Swapping side chains in a nanobody against a winged helix protein

The target is a winged helix DNA-binding domain-containing protein from Lachnospiraceae.

Target sequence: MEIHSIPEAFQTKLRLAILSSLLTGKKSFRELKEITSSTDGNLGAQIKKLDELGYVEIEKAFVNNKPQTTCDITAFGREQFKEYVEMLEKLLKPKN

Starting nanobody, numbered sequentially along the chain: EVQLVESGGGLVQAGGSLRLSCVASGIIISGRTMAWYRQPPGNERDWVATINRYRTFYADSVKGRFTVSRDNAKNTLYLQMNSLEPEDTATYYCWDEREKIWGQGTLVTVSS

The two are predicted to dock like this:
């Protein structure tokens, strides 16, 4: 992964915040909204885009008899995030 | 109970082709995010390809040579592997994202 070819999934603050938040486990839409301080519309659009790109999986469940949408990072998403971090580490480290 | 069972592995010469199968039971694979991984001897498991509801994705090392697909009627995920190289030698695993389960794996050995 090179700085000039960063995947679309990492190109905005909100997408990075969503993906990094999911590294510690799946989260509900409400939890993600609180963490990212975003609007319903913008958060929903970014989650849908990440789903289309294969970075997250969307799951519906019932919690206390209410439907709840949860979001989890995929194995593909975790590997891409790892590559992104490794690319940044290269930028921070001087050549031997 | 959910099970994924891979098959189709074997010994093949460089330049050859194989098709791997992953038969699922206990789930319906249509529209699910599923993937192929491989573990070369003595190495960590590496991502190979993913299929989701929208499209397919490939690792750079296999792009243009490998194709992931599924047959919903047979509840089976496939990996078509063409132009095989010795570096493709690995145990190949099927993965289901929602259940977070692996198959038992199928060994592919590519000889020069």

The structures and outcomes described here are all computational predictions, not measurements.

Trial 1. The starting nanobody is the first reference, and its CDR2 residue Arg53 has no steady target contact. Is swapping arginine 53 to lysine expected to keep, gain or lose binding? Prediction: likely to keep it. Lysine only grazes the target's Asp51, and preserving the positive charge probably makes this a mild change. The reference stays.

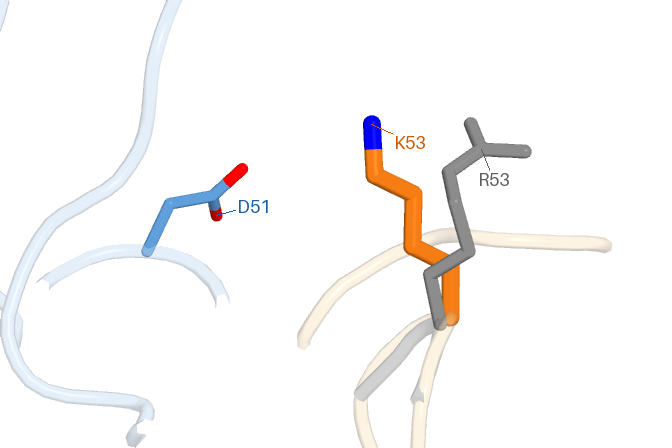
Arginine 53 (gray) to lysine (orange), with the target's Asp51 (blue). In every panel, a dashed line is a polar contact in that particular model; only those that persist from model to model count as bonds in the text.

Trial 2. The binder's Tyr54, in CDR2, hydrogen-bonds to the target's Asp51 and rests against Asp51 and Glu52. How does the tyrosine 54 to arginine variant compare in predicted binding? Prediction: it binds more weakly than the reference. No reliable pose emerges, so the cause is uncertain, but a positive charge beside two acids seems not to replace the ring.

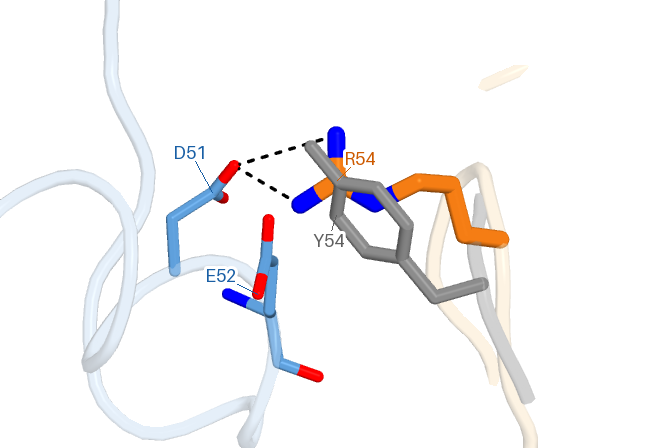
Tyrosine 54 to arginine, with the target's Asp51 and Glu52.

Trial 3. The binder's Lys100, in CDR3, forms a salt bridge with Asp72 on a target strand. True or false: lysine 100 to arginine would cost some predicted binding? Prediction: true, binding is lost. The variant cannot be placed with confidence. Arginine keeps the charge, so its broader tip may be the difficulty.

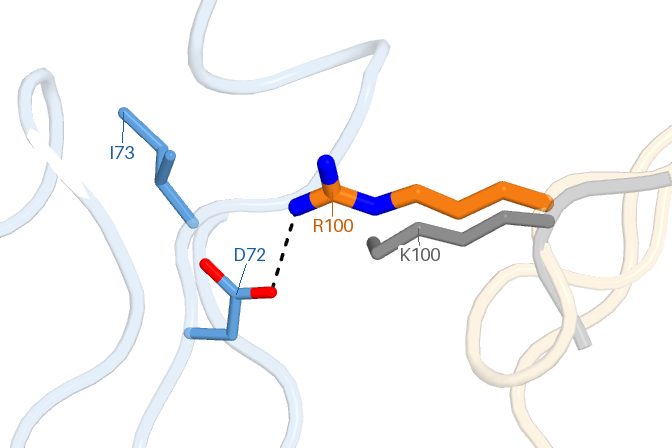
Lysine 100 to arginine, with the target's Asp72 and Ile73.

Trial 4. The binder's Lys100 still pairs with the target's Asp72. What happens to modelled affinity on swapping lysine 100 to glycine? Prediction: affinity falls sharply. The pose is uncertain, but glycine has no side chain to form a salt bridge and may also loosen the loop.

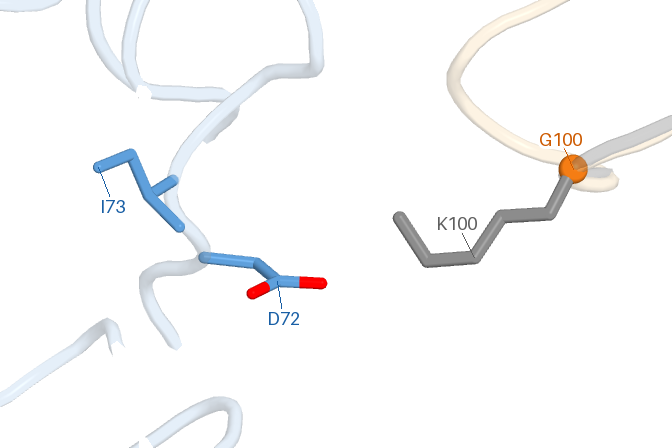
Lysine 100 to glycine, laid onto the earlier design's pose, with the target's Asp72 and Ile73.

Trial 5. The binder's Asn52, in CDR2, only brushes the target's Asp51, Glu52 and Gly54. How does predicted affinity change with asparagine 52 to histidine? Prediction: it rises. Histidine hydrogen-bonds to both the backbone and side chain of Asp51 and lies against Gly54, probably anchoring the loop. The binder's Tyr54 lets go of Asp51, while its Thr33 trades a hydrogen bond to the target's Glu57 for packing on Thr74. Framework Trp47 gains contact with the target's Ala75 and Glu79. This becomes the reference.

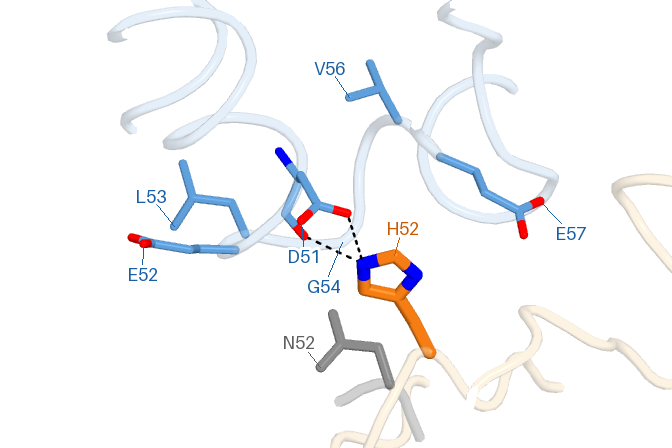
Asparagine 52 to histidine, with target residues including Asp51, Glu52 and Gly54.

Trial 6. In this reference, the binder's Arg53 forms a salt bridge with the target's Asp51. Should we expect arginine 53 to methionine to keep, gain or lose binding? Prediction: likely to lose a great deal. No dependable pose is found. Methionine is long but neutral, so this result and the tolerated lysine suggest that charge matters here.

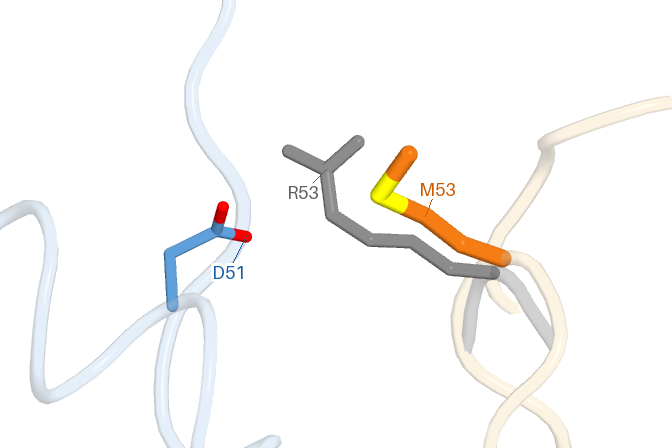
Arginine 53 to methionine, with the target's Asp51.

Trial 7. The binder's Thr50, in CDR2, leans on Phe76 in a target helix. How is the threonine 50 to serine variant predicted to bind? Prediction: more tightly than the reference. Serine only skims the target's Ala75 and Phe76, so contacts do not explain the gain, though threonine's branch may fit awkwardly. Ser50 is carried forward.

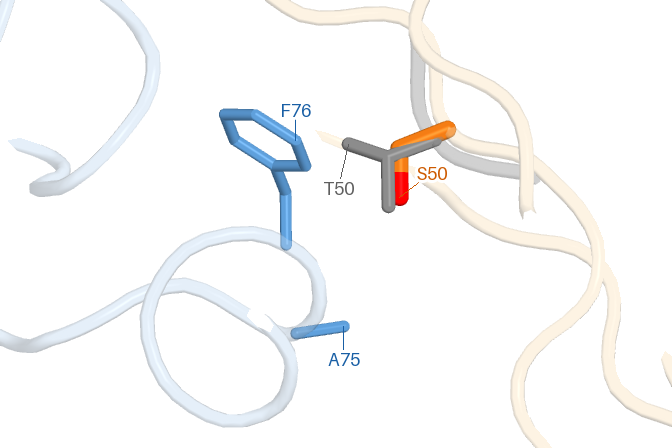
Threonine 50 to serine, with the target's Ala75 and Phe76.

Trial 8. Four swaps come together: serine 50 to threonine, histidine 52 to asparagine, glutamate 97 to aspartate and glutamate 99 to alanine. Ser50 skims the target's Ala75 and Phe76, and His52 holds Asp51 and Gly54. In CDR3, Glu97 contacts the target's Thr74 and Ala75, while Glu99 has no steady partner. True or false: the set costs predicted binding? Prediction: true, binding is lost. Thr50 rests on Phe76 again, Asn52 keeps only the backbone bond to Asp51, and the binder's Tyr54 returns to Asp51 and Glu52. Asp97 retains Thr74 and a backbone bond to Ala75, and Ala99 makes no lasting contact. Undoing two earlier gains may explain the loss, but no swap is isolated.

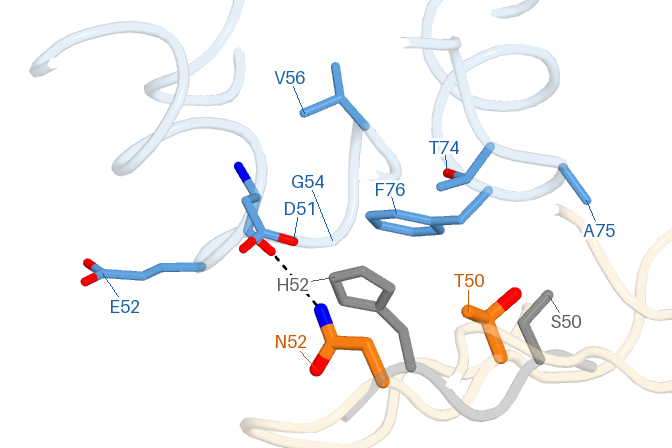
Histidine 52 to asparagine and serine 50 to threonine, with target residues including Asp51, Gly54 and Phe76.

Trial 9. The binder's Phe57, in CDR2, lies against the target's Gly54 and Phe76. What does phenylalanine 57 to leucine do to modelled affinity? Prediction: affinity falls. Leucine touches the same pair, but may cover them less well than a flat ring. The binder's His52 gains a backbone bond to the target's Val56, while its Arg55 loses one to Glu52.

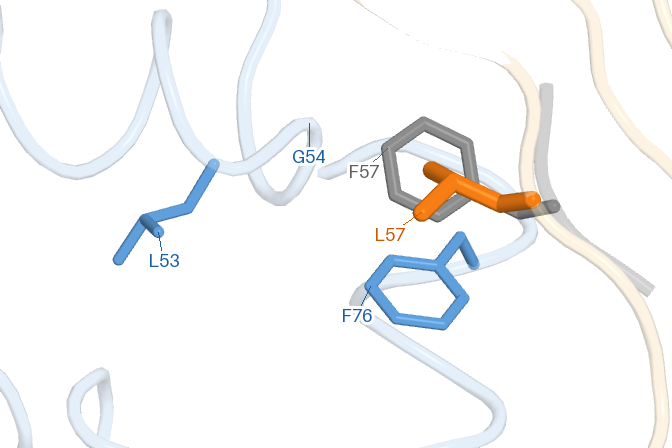
Phenylalanine 57 to leucine, with the target's Leu53, Gly54 and Phe76.

Trial 10. The reference keeps Phe57 against the target's Gly54 and Phe76. Which way does predicted affinity go with phenylalanine 57 to methionine? Prediction: it falls. Methionine reaches Phe76 but leaves Gly54, suggesting that a greasy side chain needs the right shape too.

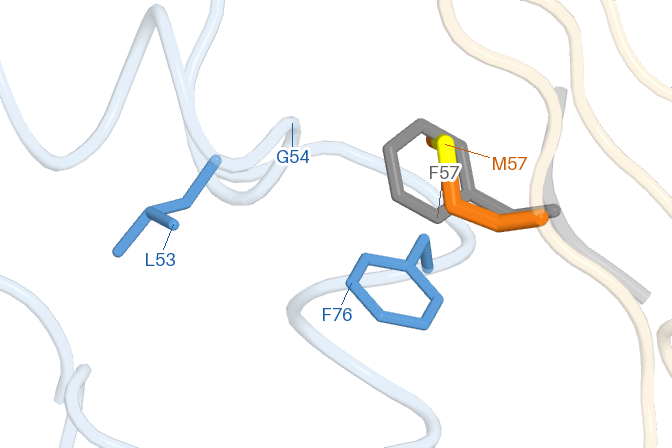
Phenylalanine 57 to methionine, with the target's Leu53, Gly54 and Phe76.

Trial 11. The binder's Arg55, in CDR2, hydrogen-bonds to the backbone of the target's Glu52. Is arginine 55 to tyrosine expected to keep, gain or lose binding? Prediction: likely to lose much of it. Tyrosine hardly reaches Glu52 and the bond disappears, probably because a stiff ring cannot aim its donor at that backbone.

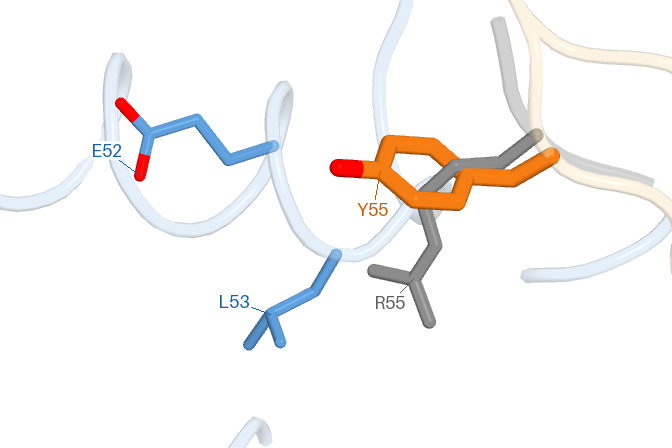
Arginine 55 to tyrosine, with the target's Glu52 and Leu53.

Trial 12. The binder's Lys100 makes its salt bridge with the target's Asp72. How does lysine 100 to histidine compare in predicted binding? Prediction: it binds more weakly than the reference. Histidine hydrogen-bonds to Asp72 and touches the target's Lys26, and new backbone bonds form nearby. However, the binder's Glu97 now sits close to the like-charged Asp72. A shorter, mostly neutral ring seems a poor substitute for lysine.

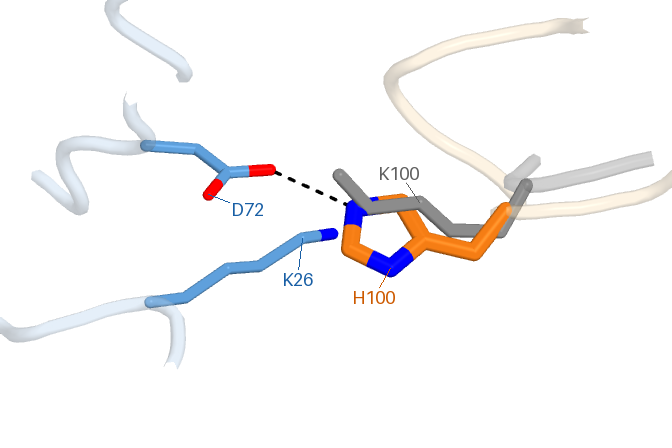
Lysine 100 to histidine, with the target's Lys26 and Asp72.

Trial 13. The binder's Arg55 still bonds to the backbone of the target's Glu52. True or false: arginine 55 to glutamine would cost predicted binding? Prediction: false, binding is retained. Glutamine makes the same bond, suggesting that a flexible donor matters more than charge. The reference keeps arginine.

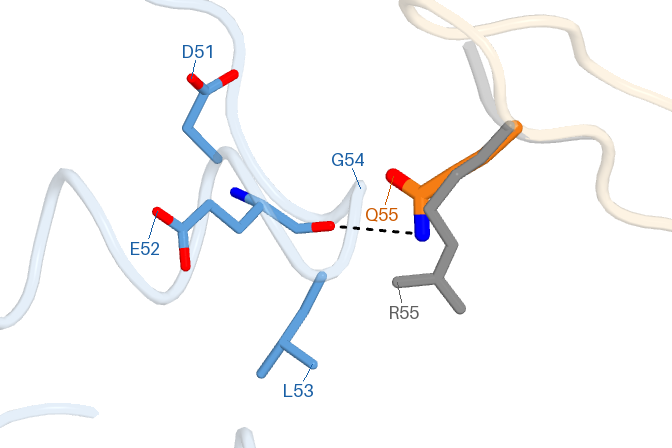
Arginine 55 to glutamine, with the target's Asp51, Glu52, Leu53 and Gly54.

Trial 14. The binder's Phe57 covers the target's Gly54 and Phe76. What happens to modelled affinity with phenylalanine 57 to tyrosine? Prediction: affinity falls. Tyrosine keeps both contacts and adds a hydrogen bond to the backbone of the target's Leu53, but the binder's Arg55 loses its bond to Glu52. The new hydroxyl may disturb its neighbour more than it helps.

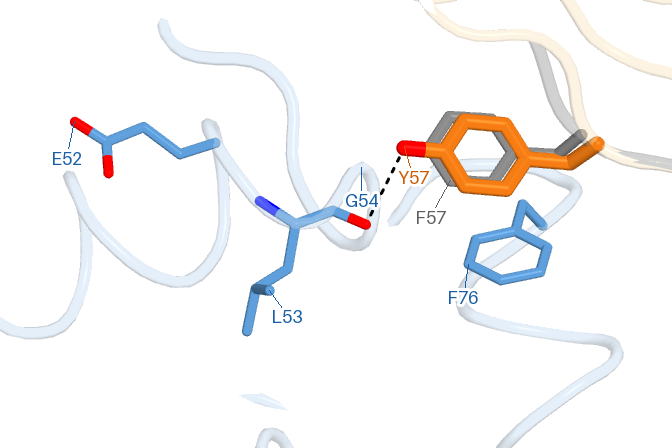
Phenylalanine 57 to tyrosine, with the target's Glu52, Leu53, Gly54 and Phe76.

Trial 15. The binder's His52 bonds twice to the target's Asp51 and rests against Asp51 and Gly54. How does predicted affinity respond to histidine 52 to asparagine alone? Prediction: it falls. Only the backbone bond survives. The binder's Tyr54 settles onto Asp51 and Glu52, but Arg55 loses its bond and Glu97 its packing on the target's Ala75. Histidine's second bond and ring probably steady the arrangement.

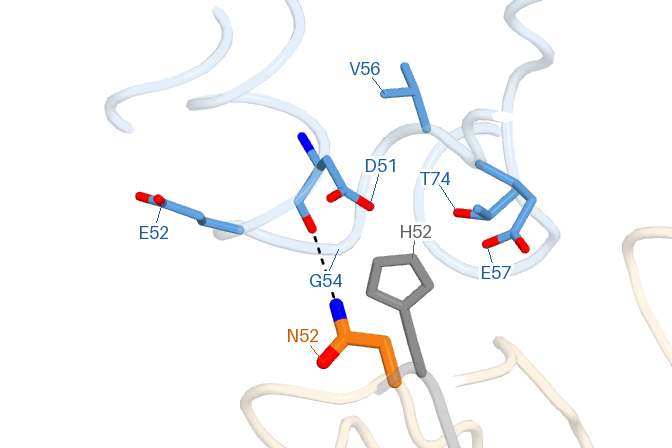
Histidine 52 to asparagine, with target residues including Asp51, Glu52 and Gly54.

Trial 16. The binder's Ser50 only skims the target's Ala75 and Phe76. Is serine 50 to glutamine expected to keep, gain or lose binding? Prediction: likely to gain. Glutamine hydrogen-bonds to the target's Thr74 and the backbones of Gly54, Ala75 and Phe76, and also leans on Phe76. Its long, unbranched stem probably brings the amide within reach of these partners. Although the binder's Glu97 ends up near the like-charged Asp72, this becomes the reference.

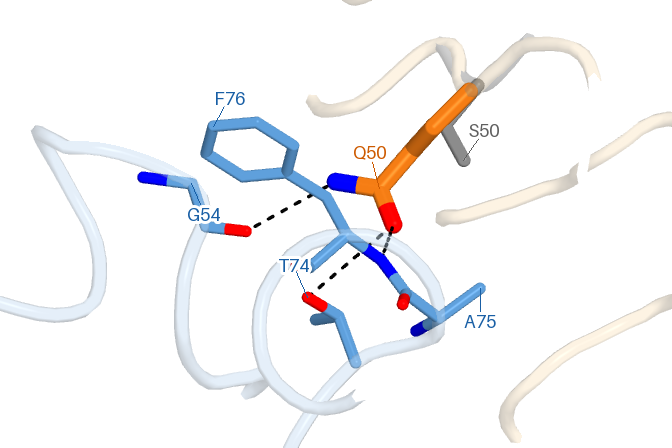
Serine 50 to glutamine, with the target's Gly54, Thr74, Ala75 and Phe76.

Trial 17. The binder's Ala35, in CDR1, just grazes the target's Ala75. How is the alanine 35 to leucine variant predicted to bind? Prediction: far more weakly than the reference. With no trustworthy pose, crowding is only a guess, but a light contact need not mean spare room.

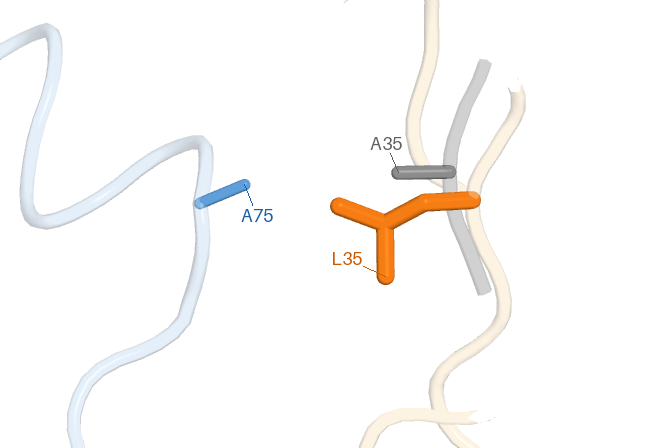
Alanine 35 to leucine, with the target's Ala75.

Trial 18. The binder's Glu97 touches the target's Thr74, bonds to the Ala75 backbone and forms a salt bridge with Arg78, while lying near Asp72. True or false: glutamate 97 to tyrosine would cost predicted binding? Prediction: true, binding is lost. Tyrosine keeps the backbone bond and rests on Thr74 and Ala75, but has no charge. The binder's Thr33 leaves Thr74 and its Gln50 shifts its packing from Phe76 to Thr74, so the bulky ring may unsettle its neighbours.

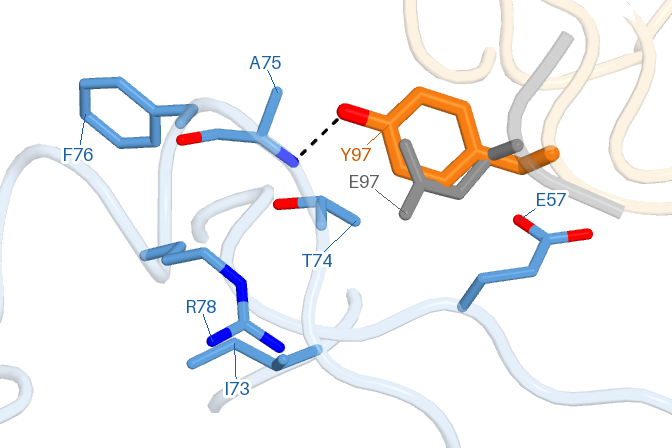
Glutamate 97 to tyrosine, with target residues including Thr74, Ala75 and Arg78.

Trial 19. This trial combines glutamine 50 to serine, arginine 53 to lysine, glutamate 97 to aspartate and glutamate 99 to leucine. Gln50 bonds to the target's Gly54 and Thr74 through Phe76, Arg53 pairs with Asp51, Glu97 contacts Thr74, Ala75 and Arg78, and Glu99 has no steady partner. What happens to modelled affinity? Prediction: affinity rises. Ser50 gives up glutamine's bonds, Lys53 keeps the salt bridge, and Leu99 makes no lasting contact. Asp97 holds Thr74 and the Ala75 backbone, losing both the Arg78 bridge and the unfavorable approach to Asp72. Less repulsion from the target's acids may help, but no single swap can be credited. All four are kept.

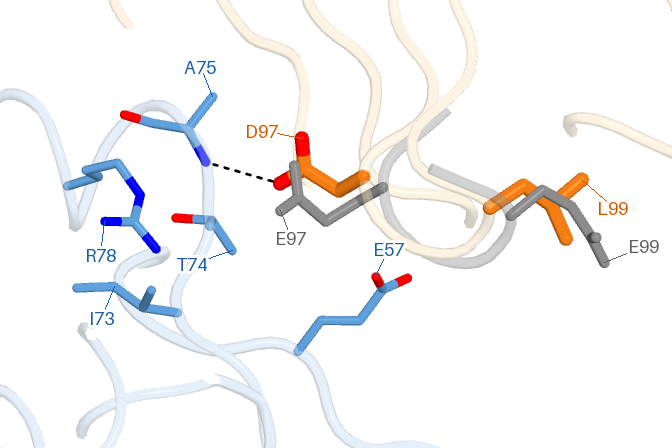
Glutamate 97 to aspartate and glutamate 99 to leucine, with target residues including Thr74, Ala75 and Arg78.

This last variant is the best overall, with a confidently modelled interface and predicted binding far stronger than at the start. It differs from the starting nanobody by Ser50, His52, Lys53, Asp97 and Leu99.

Final sequence: EVQLVESGGGLVQAGGSLRLSCVASGIIISGRTMAWYRQPPGNERDWVASIHKYRTFYADSVKGRFTVSRDNAKNTLYLQMNSLEPEDTATYYCWDDRLKIWGQGTLVTVSS

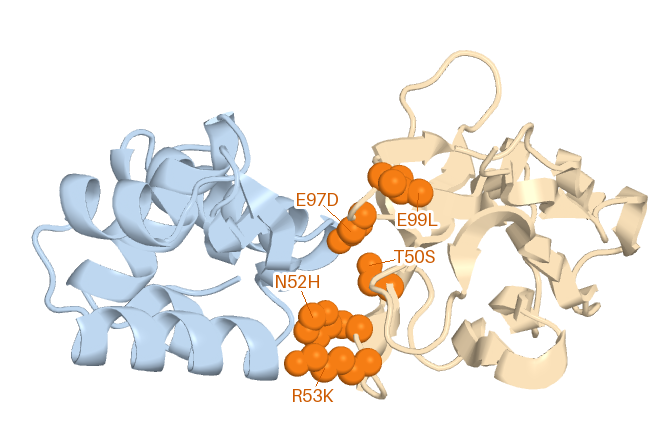
The final complex, with the target in pale blue, the binder in pale orange and the changed side chains as orange spheres.

So what does this target want? Around its Asp51 and Glu52, the predictions favor histidine at binder position 52, a positive charge at 53 and a flexible hydrogen-bond donor at 55. They favor phenylalanine at 57 against the target's Gly54 and Phe76, and lysine at 100 against Asp72. Near the target's Thr74 to Phe76, they favor serine or glutamine over threonine at 50, a small residue at 35 and an acid that bonds to the Ala75 backbone at 97. The binder's Thr33, Tyr37 and Trp47 also pack in this region, and its Arg98 pairs with the target's Glu57, though none of these is tested.

The predictions argue against bulk at 35 or 97, methionine at 53, arginine at 54, tyrosine at 55, and even close relatives of Phe57 and Lys100.